# Shaping a minibinder for human acyl-protein thioesterase 1

The target is human acyl-protein thioesterase 1: MCGNNMSTPLPAIVPAARKATAAVIFLHGLGDTGHGWAEAFAGIRSSHIKYICPHAPVRPVTLNMNVAMPSWFDIIGLSPDSQEDESGIKQAAENIKALIDQEVKNGIPSNRIILGGFSQGGALSLYTALTTQQKLAGVTALSCWLPLRASFPQGPIGGANRDISILQCHGDCDPLVPLMFGSLTVEKLKTLVNPANVTFKTYEGMMHSSCQQEMMDVKQFIDKLLPPID

The starting design is an 80-residue minibinder: RREEFVGELKDGNVTQYIFMRYNKDGKVIRLQLYTLARDDNGKPYALLVLTYELDPDIDIDVIKDLIKEAFEEFKERVLQ

The two are predicted to dock like this:
């Protein structure tokens, strides 16, 4: 899909109530926009944190019968052995790295930035954090999987994020991304980064969705990693 | 005020999961539909994701039509 950056509206932003010293970049799921997540973060905001919810470009999606919708990369299947859009995932990750670079240029160091996302956006957040040279404060990954799993080593990653804090959240009734995908992702993440820094939380009865307790857990994670500074 | 699961439609191996978000007055302001087809082995092979931001004063019959139309159109595309 050509022209995605040219046709994509500016991110939905929850500004900091005072000078921003930290940021969260949060990536929505397939077929959605950043607006709903910006509203969710406004409800759990901290005054020194800027929340940035970009919008995925509209593109044809293979699993969606080639009908166009907002999507970070193509989705070909939902099974563990399904083909993945490797080039699309890598390009999307470069676009997210550019957003991080922009915040660094605006005065928020990368180690004061948390990436997060839901579903496809959560997958992209994990991939980006594990492949970027930018040291990040953490990742919050909701109802998602680790994409391109076979491309990662059997042991720890090298580089800036080998000790990164990760909060993985998942509903135990998710019919689209089964809980097993989340648990297998956490098992893999614990081999790639410091396992003491990987937290897995599950939510009884939750489907492919979010809930109030999950958002409070996300807030607690963010605020712990991004405390106010003078 | 997160999306709540309100029900599903099912026809054979096609299931539509219906989520709604309500404002403080109990009006539906967002409808999200995930319609999924599985093969005989249970493997997913098609998905339709639809998200509607709704006027709180929308007629409930319009919401029902959106749900039904999405389900029927999906089935026509995948079950022929």
């Amino acid at each position: 899909m050509c022209g995605n950056n040219m046709s994509t509206p500016l991110p939905a932003i929850v500004p900091a109530a005072r000078k921003a010293t930290a940021a969260v970049i949060f990536l929505h799921g397939l077929g959605d926009t950043g607006h709903g997540w910006a509203e969710a973060f406004a409800g759990i905001r901290s005054s020194h944190i800027k929340y940035i919810c970009p919008h995925a470009p509209v593109r044809p999606v293979t699993l969606n019968m080639n009908v166009a919708m907002p999507s970070w990369f193509d989705i070909i299947g939902l099974s563990p052995d399904s083909q993945e859009d490797e080039s699309g995932i890598k390009q999307a990750a470069e676009n997210i790295k550019a957003l991080i670079d922009q915040e660094v240029k605006n005065g928020i160091p990368s180690n004061r930035i948390i990436l997060g996302g839901f579903s496809q956006g959560g997958a992209l957040s994990l991939y980006t954090a594990l492949t970027t040279q930018q040291k990040l404060a953490g990742v919050t990954a909701l109802s998602c999987w680790l994409p391109l799993r076979a491309s990662f080593p059997q042991g720890p990653i090298g580089g800036a994020n080998r000790d990164i804090s990760i909060l993985q959240c998942h509903g135990d009734c998710d019919p689209l991304v089964p809980l097993m995908f989340g648990s297998l992702t956490v098992e893999k993440l614990k081999t790639l980064v410091n396992p003491a820094n990987v937290t897995f939380k599950t939510y009884e009865g939750m489907m492919h969705s979010s809930c109030q307790q999950e958002m409070m857990d996300v807030k607690q994670f963010i605020d712990k990693l991004l405390p106010p500074i003078d | 005020r997160r999306e709540e699961f309100v029900g599903e439609l099912k026809d054979g191996n096609v299931t539509q999961y219906i989520f709604m978000r309500y404002n403080k007055d109990g009006k539906v302001i967002r409808l999200q539909l995930y319609t999924l087809a599985r093969d005989d082995n249970g493997k997913p092979y098609a998905l339709l994701v639809l998200t509607y931001e709704l006027d709180p004063d929308i007629d409930i019959d319009v919401i029902k039509d959106l749900i039904k139309e999405a389900f029927e159109e999906f089935k026509e595309r995948v079950l022929q």

The site consists mostly of target loops. Leu30, Leu63, Met65, Pro175, Leu176 and Met207 offer nonpolar surface, His208 to Ser210 offer hydrogen-bonding groups, and Asp32 and Glu39 add negative charge. The binder meets them with four strands, nearby loops and a helix.

All structures and outcomes here are computed rather than measured, with each mutation's effect inferred from a predicted complex. Each variant is built on the baseline, the best design so far, and compared with it.

## 1. Positions 2, 19, 38 and 47

The binder receives phenylalanine in place of Arg2, tyrosine in place of Phe19, tryptophan in place of Arg38 and methionine in place of Leu47. On the target, the old residues respectively contact Ser210, Met207 and Ser209, the Pro175 backbone, and Leu63 and Leu176.

The variant underperforms in silico. Phe2 reaches more of the target, including Trp37 and Met215, and Tyr19 hydrogen-bonds to its His208 backbone. However, Trp38 loses the bond to Pro175, Met47 leaves Leu176, and binder Arg21 loses its salt bridge to target Glu39. The losses may outweigh the gains, though no single mutation can be blamed.

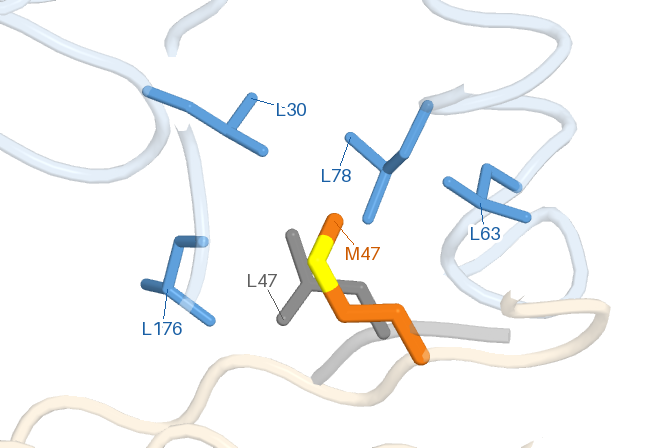
Methionine in place of Leu47 near target Leu63 and Leu176, with the old side chain gray, the new one orange and target residues blue. Here and below, any dashes link polar atoms that lie close in one sampled model; the text counts only contacts that most of the models share.

## 2. Position 2

This variant has valine in place of Arg2, a loop residue that rests against target Ser210 and hydrogen-bonds to it.

It ranks slightly higher and becomes the baseline. Val2 still touches Ser210 without the hydrogen bond, suggesting that a compact nonpolar group serves here at least as well as a long, charged one.

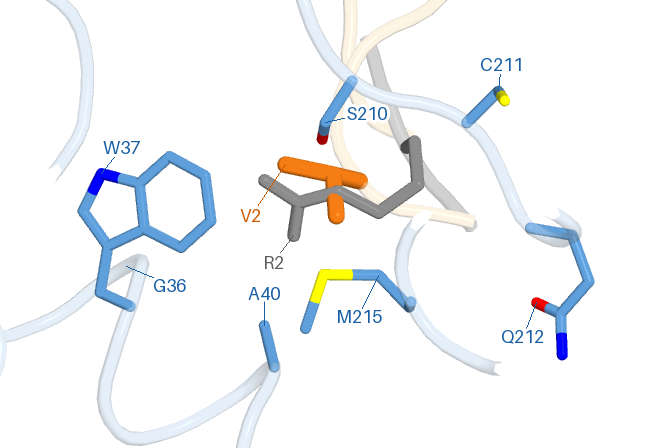
Valine in place of Arg2, with target Ser210, Cys211 and Met215.

## 3. Position 17

On the second strand, leucine goes in place of Tyr17, whose ring lies against target Pro175 and Met207.

Predicted binding is essentially unchanged, and tyrosine stays. Leu17 keeps both contacts and adds target Leu176, so this patch seems to accept nonpolar bulk with or without a ring.

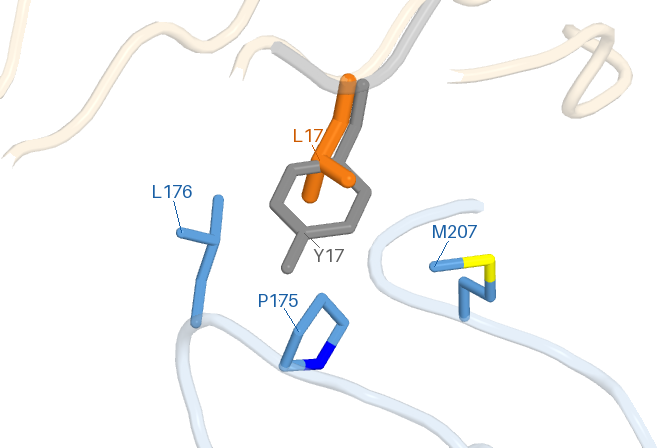
Leucine in place of Tyr17, beside target Pro175, Leu176 and Met207.

## 4. Position 49

The mutation is isoleucine in place of Val49, a fourth-strand residue that touches target Leu30 and Met69 and makes a backbone hydrogen bond to Asn64.

The variant ranks about level with the baseline and is set aside. Ile49 makes the same contacts, while a backbone bond to the target is lost at binder Leu47 and another gained at Leu48. The extra carbon brings no evident benefit.

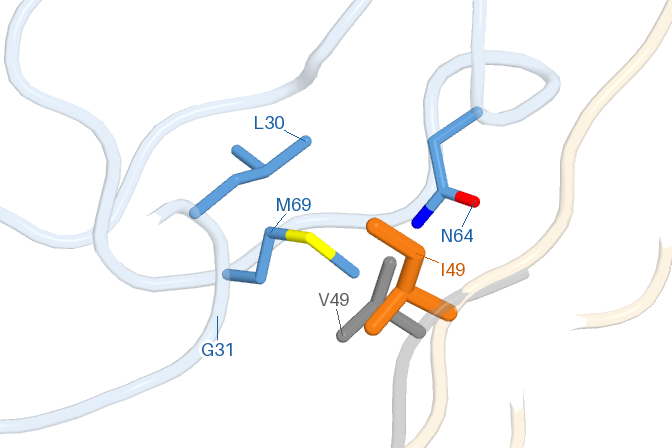
Isoleucine in place of Val49, with target Leu30, Asn64 and Met69.

## 5. Position 48

Next comes glutamine in place of Leu48, which only grazes target Asn64 and Met65.

Predicted affinity increases greatly, and the mutation is carried forward. Gln48 itself merely brushes Asn64, so its own contacts do not explain the gain. Elsewhere, binder Val2 reaches target Met215, binder Arg30 meets target Gly36, and binder Gln32 hydrogen-bonds to target Asp32. A polar residue at this edge may let the whole sheet settle more favorably.

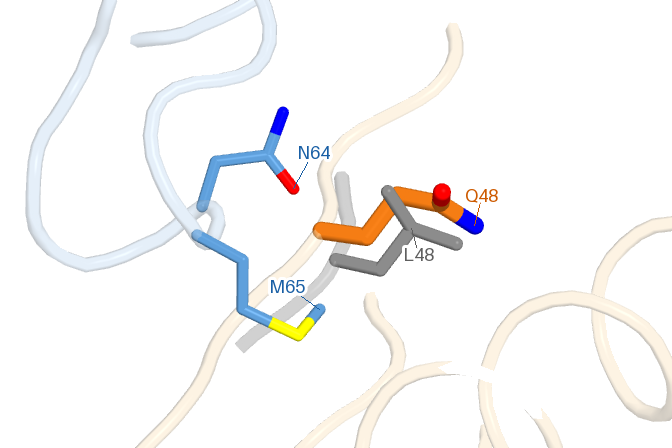
Glutamine in place of Leu48, near target Asn64 and Met65.

## 6. Positions 1, 3, 5 and 49

This variant combines glycine in place of Arg1, aspartate in place of Glu3, tyrosine in place of Phe5 and isoleucine in place of Val49. In the baseline, Arg1 skims target Ala40, the Glu3 backbone bonds to Ser209, Phe5 covers Met207, and Val49 now sits against Leu30 and Gly31.

Predicted binding holds steady, so the baseline stands. Gly1 adds a backbone hydrogen bond to target Glu39, and the other three keep their partners. That gain may be offset as binder Glu53 approaches the similarly charged target Asp32 and Val2 leaves target Met215.

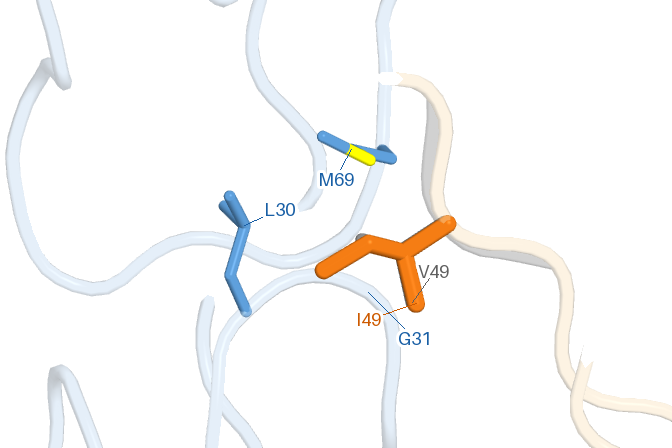
Isoleucine in place of Val49, with target Leu30, Gly31 and Met69.

## 7. Position 49

Isoleucine in place of Val49 now comes alone, on the Gln48 baseline, where the valine contacts target Leu30 and Gly31.

The variant ranks far lower. Ile49 holds Leu30 but loses Gly31, and binder Arg21 and Val2 part from target Gly36 and Met215, respectively. Since the same mutation is tolerated in variants 4 and 6, its fit probably depends on how the surrounding sequence seats the binder.

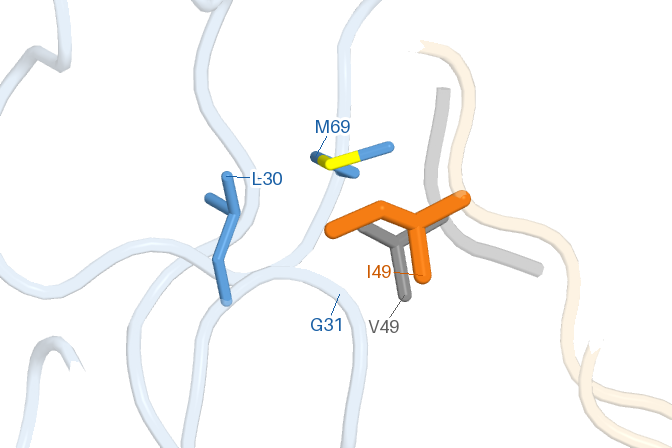
Isoleucine in place of Val49, beside target Leu30, Gly31 and Met69.

## 8. Position 19

Tyrosine in place of Phe19 adds a hydroxyl to a ring that leans on target Met207 and Ser209.

Predicted affinity stays about the same, and phenylalanine is retained. Tyr19 additionally touches target His208 and hydrogen-bonds to its backbone, while binder Glu3 loses its backbone bond to Ser209. The two changes may cancel.

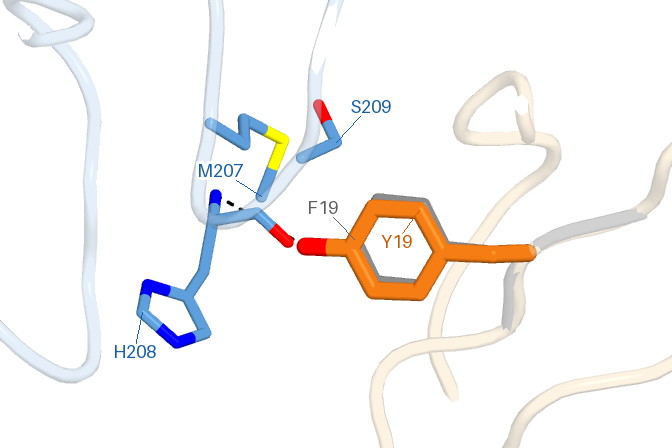
Tyrosine in place of Phe19, with target Met207, His208 and Ser209.

## 9. Position 37

The third strand takes tyrosine in place of Ala37, which has no consistent contact with the target.

This is predicted to diminish binding sharply. Tyr37 finds no lasting partner either, but binder Tyr17 and Leu47 lose target Leu176 as Leu36 picks it up, and binder Gln32 loses its bond to target Asp32. The large ring plausibly disturbs the binder's own packing and, through it, the interface.

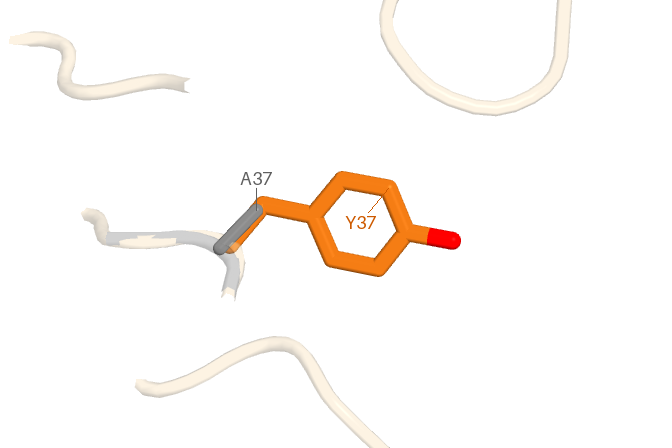
Tyrosine in place of Ala37, with no target residue near enough to draw.

## 10. Position 34

Here the binder has glutamine in place of Tyr34, which nestles against target Leu176 and His208.

The two designs perform alike in silico, leaving the baseline as it is. Gln34 preserves both contacts and hydrogen-bonds to the His208 backbone. Losses elsewhere, including binder Ala46's contact with target Met65, may balance the new bond.

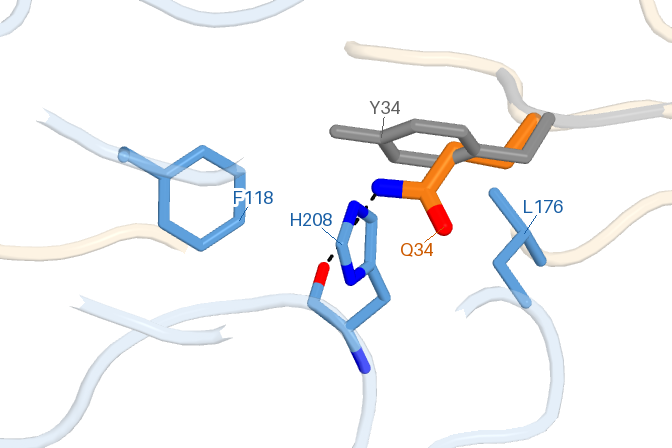
Glutamine in place of Tyr34, near target Phe118, Leu176 and His208.

## 11. Position 49

This variant puts tryptophan in place of Val49, opposite target Leu30 and Gly31.

Predicted binding is greatly reduced. Trp49 touches target Leu30 and Met69 and makes a backbone bond to Asn64, but the binder shifts on the target and Val2 loses Ser210, Cys211 and Met215. The indole is probably too large to fit without displacing distant contacts.

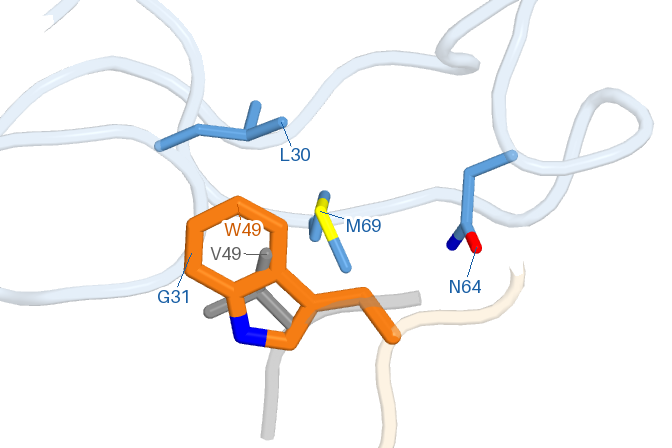
Tryptophan in place of Val49, with target Leu30, Gly31, Asn64 and Met69.

## 12. Positions 5, 17, 34 and 46

The mutations are lysine in place of Phe5, tryptophan in place of Tyr17, glutamine in place of Tyr34 and valine in place of Ala46. Between them, the three old rings cover target Pro175, Leu176, Met207 and His208, while Ala46 touches Met65.

The ranking hardly moves, and the variant is not kept. Each new residue retains its predecessor's partners, and Gln34 again bonds to the His208 backbone, although binder Phe19 loses Met207. This surface appears tolerant, but opposing effects could be hidden within the group.

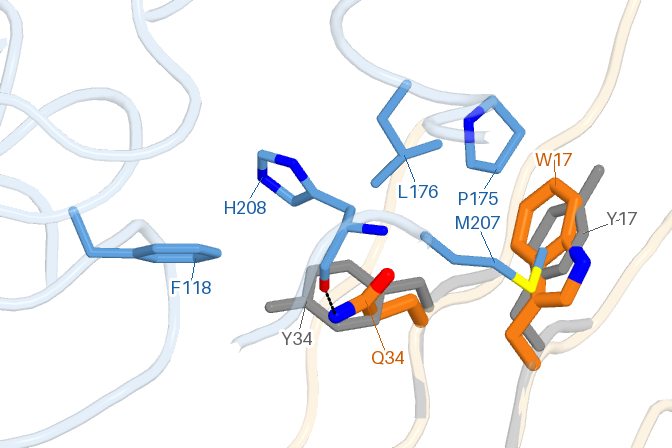
Tryptophan in place of Tyr17 and glutamine in place of Tyr34, with target Pro175, Leu176, Met207 and His208.

## 13. Position 5

On the first strand, tyrosine goes in place of Phe5, which lies on target Met207.

Predicted binding is unchanged, so Phe5 remains. Tyr5 makes the same contact, and its hydroxyl apparently finds nothing useful to do.

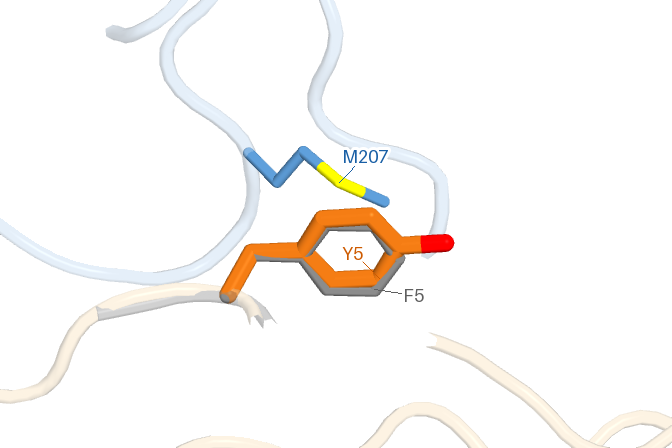
Tyrosine in place of Phe5, beside target Met207.

## 14. Position 51

The next mutation is tyrosine in place of Thr51, which touches target Asp32 and hydrogen-bonds to the Gly31 backbone.

Predicted affinity decreases. Tyr51 contacts both residues but loses the hydrogen bond, and binder Arg21 comes away from target Gly36. Threonine holds its hydroxyl close to the strand, whereas tyrosine likely carries it too far out for the same bond.

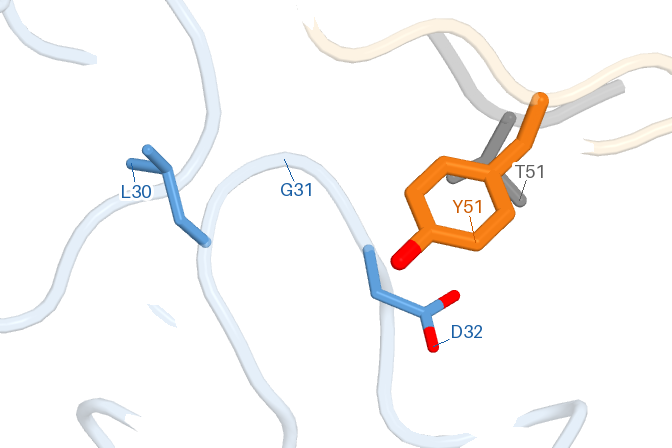
Tyrosine in place of Thr51, with target Leu30, Gly31 and Asp32.

## 15. Positions 1, 3, 34 and 49

This variant joins glycine in place of Arg1, aspartate in place of Glu3, glutamine in place of Tyr34 and isoleucine in place of Val49. The outgoing residues respectively brush target Ala40, bond to Ser209, touch Leu176 and His208, and touch Leu30 and Gly31.

It slightly outperforms the baseline in silico, and all four mutations are carried forward. The Gly1 backbone bonds to target Glu39, Gln34 bonds to the His208 backbone, and Asp3 and Ile49 preserve the old contacts. The added bonds may together outweigh binder Glu53's approach to target Asp32, but no one mutation can take the credit.

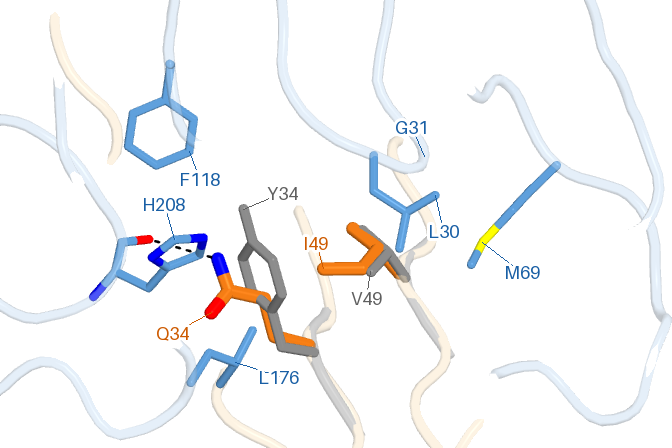
Isoleucine in place of Val49 and glutamine in place of Tyr34, with target Leu30, Gly31, Leu176 and His208.

## 16. Position 32

The binder takes arginine in place of Gln32, which now makes only glancing contact with target Asp32.

There is no appreciable change in predicted binding, and glutamine stays. Arg32 forms a salt bridge with Asp32 and hydrogen-bonds to the target's Leu30 backbone. Binder Arg30 already pairs with that aspartate, so a second positive charge may add little.

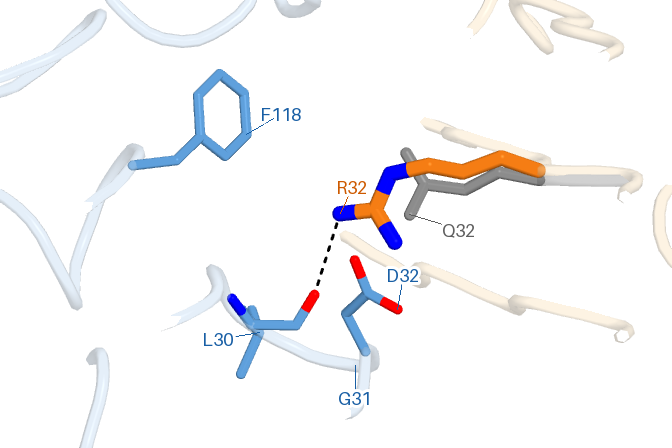
Arginine in place of binder Gln32, near target Leu30, Gly31 and Asp32.

## 17. Position 30

Tyrosine goes in place of Arg30, the salt-bridge partner of target Asp32.

The variant ranks on a par with the baseline and is not adopted. Tyr30 hydrogen-bonds to Asp32, while binder Glu53 trades its closeness to that charge for contacts with target Thr33 and His35. Reduced repulsion may compensate for the missing salt bridge.

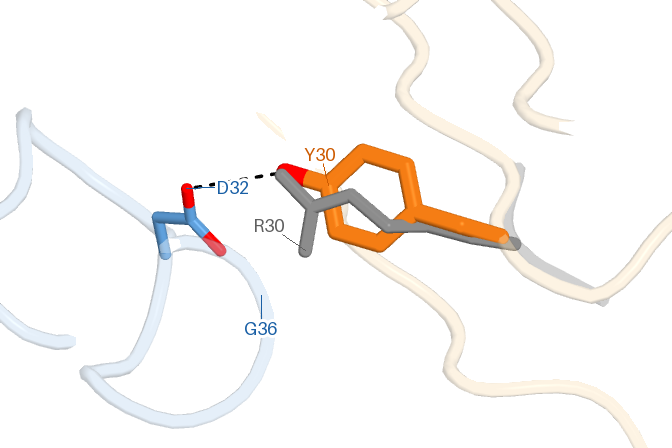
Tyrosine in place of Arg30, with target Asp32 and Gly36.

## 18. Position 38

This variant has phenylalanine in place of Arg38, which hydrogen-bonds to the backbone of target Pro175.

Predicted affinity is about the same, and arginine is kept. Phe38 makes no persistent target contact, though binder Leu36 and Leu47 gain target Leu176 and Leu30, respectively. The Pro175 bond seems dispensable in this setting.

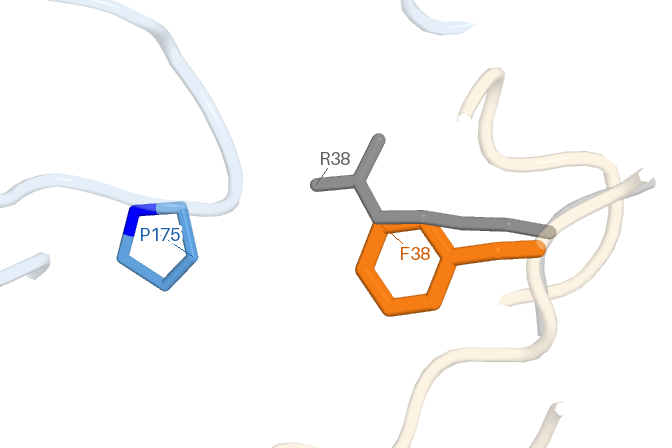
Phenylalanine in place of Arg38, near target Pro175.

## What this target wants from a binder

The best design overall is variant 15: GVDEFVGELKDGNVTQYIFMRYNKDGKVIRLQLQTLARDDNGKPYALQILTYELDPDIDIDVIKDLIKEAFEEFKERVLQ

It carries Gly1, Val2, Asp3, Gln34, Gln48 and Ile49, ranks far higher than the start and has a confidently predicted interface. The largest step comes from glutamine in place of Leu48.

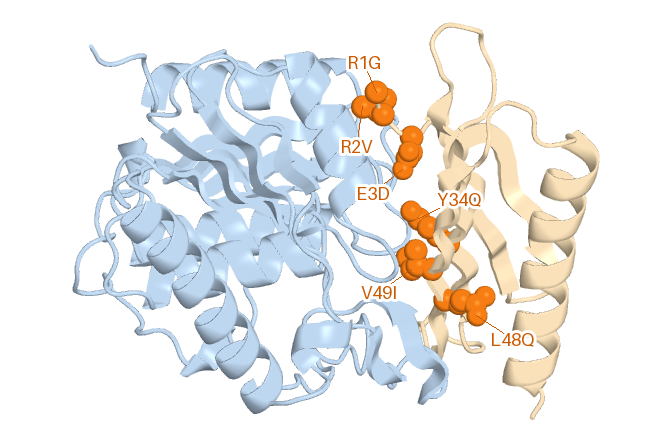
The whole final complex, with the target pale blue, the binder pale orange and side chains that differ from the start as orange spheres.

The predictions are most selective along the binder's fourth strand, where Leu47 pairs with the backbone of target Leu63. They favor polar glutamine over leucine at 48, beside target Asn64, and threonine at 51, bonded to target Gly31. Position 49 suits a modest branched side chain against target Leu30 and Gly31: valine, or isoleucine in some sequence contexts.

Elsewhere the predictions allow more freedom. Binder positions 5, 17, 19 and 34 cover target Pro175, Leu176, Met207 and His208, and accept several side chains that maintain that packing. Valine is slightly preferred to arginine at 2. Binder Arg21 and Arg30 match target Glu39 and Asp32, although a neutral hydrogen-bond donor does as well at 30, and binder Phe74, Arg77 and Val78 cover target Met65.

The predictions disfavor large aromatic rings in place of the small residues at 37, 49 and 51, even where the side chain makes no steady target contact. They also give little reward for an extra hydrogen bond or salt bridge alone, so each local gain has to be weighed against what changes across the rest of the interface.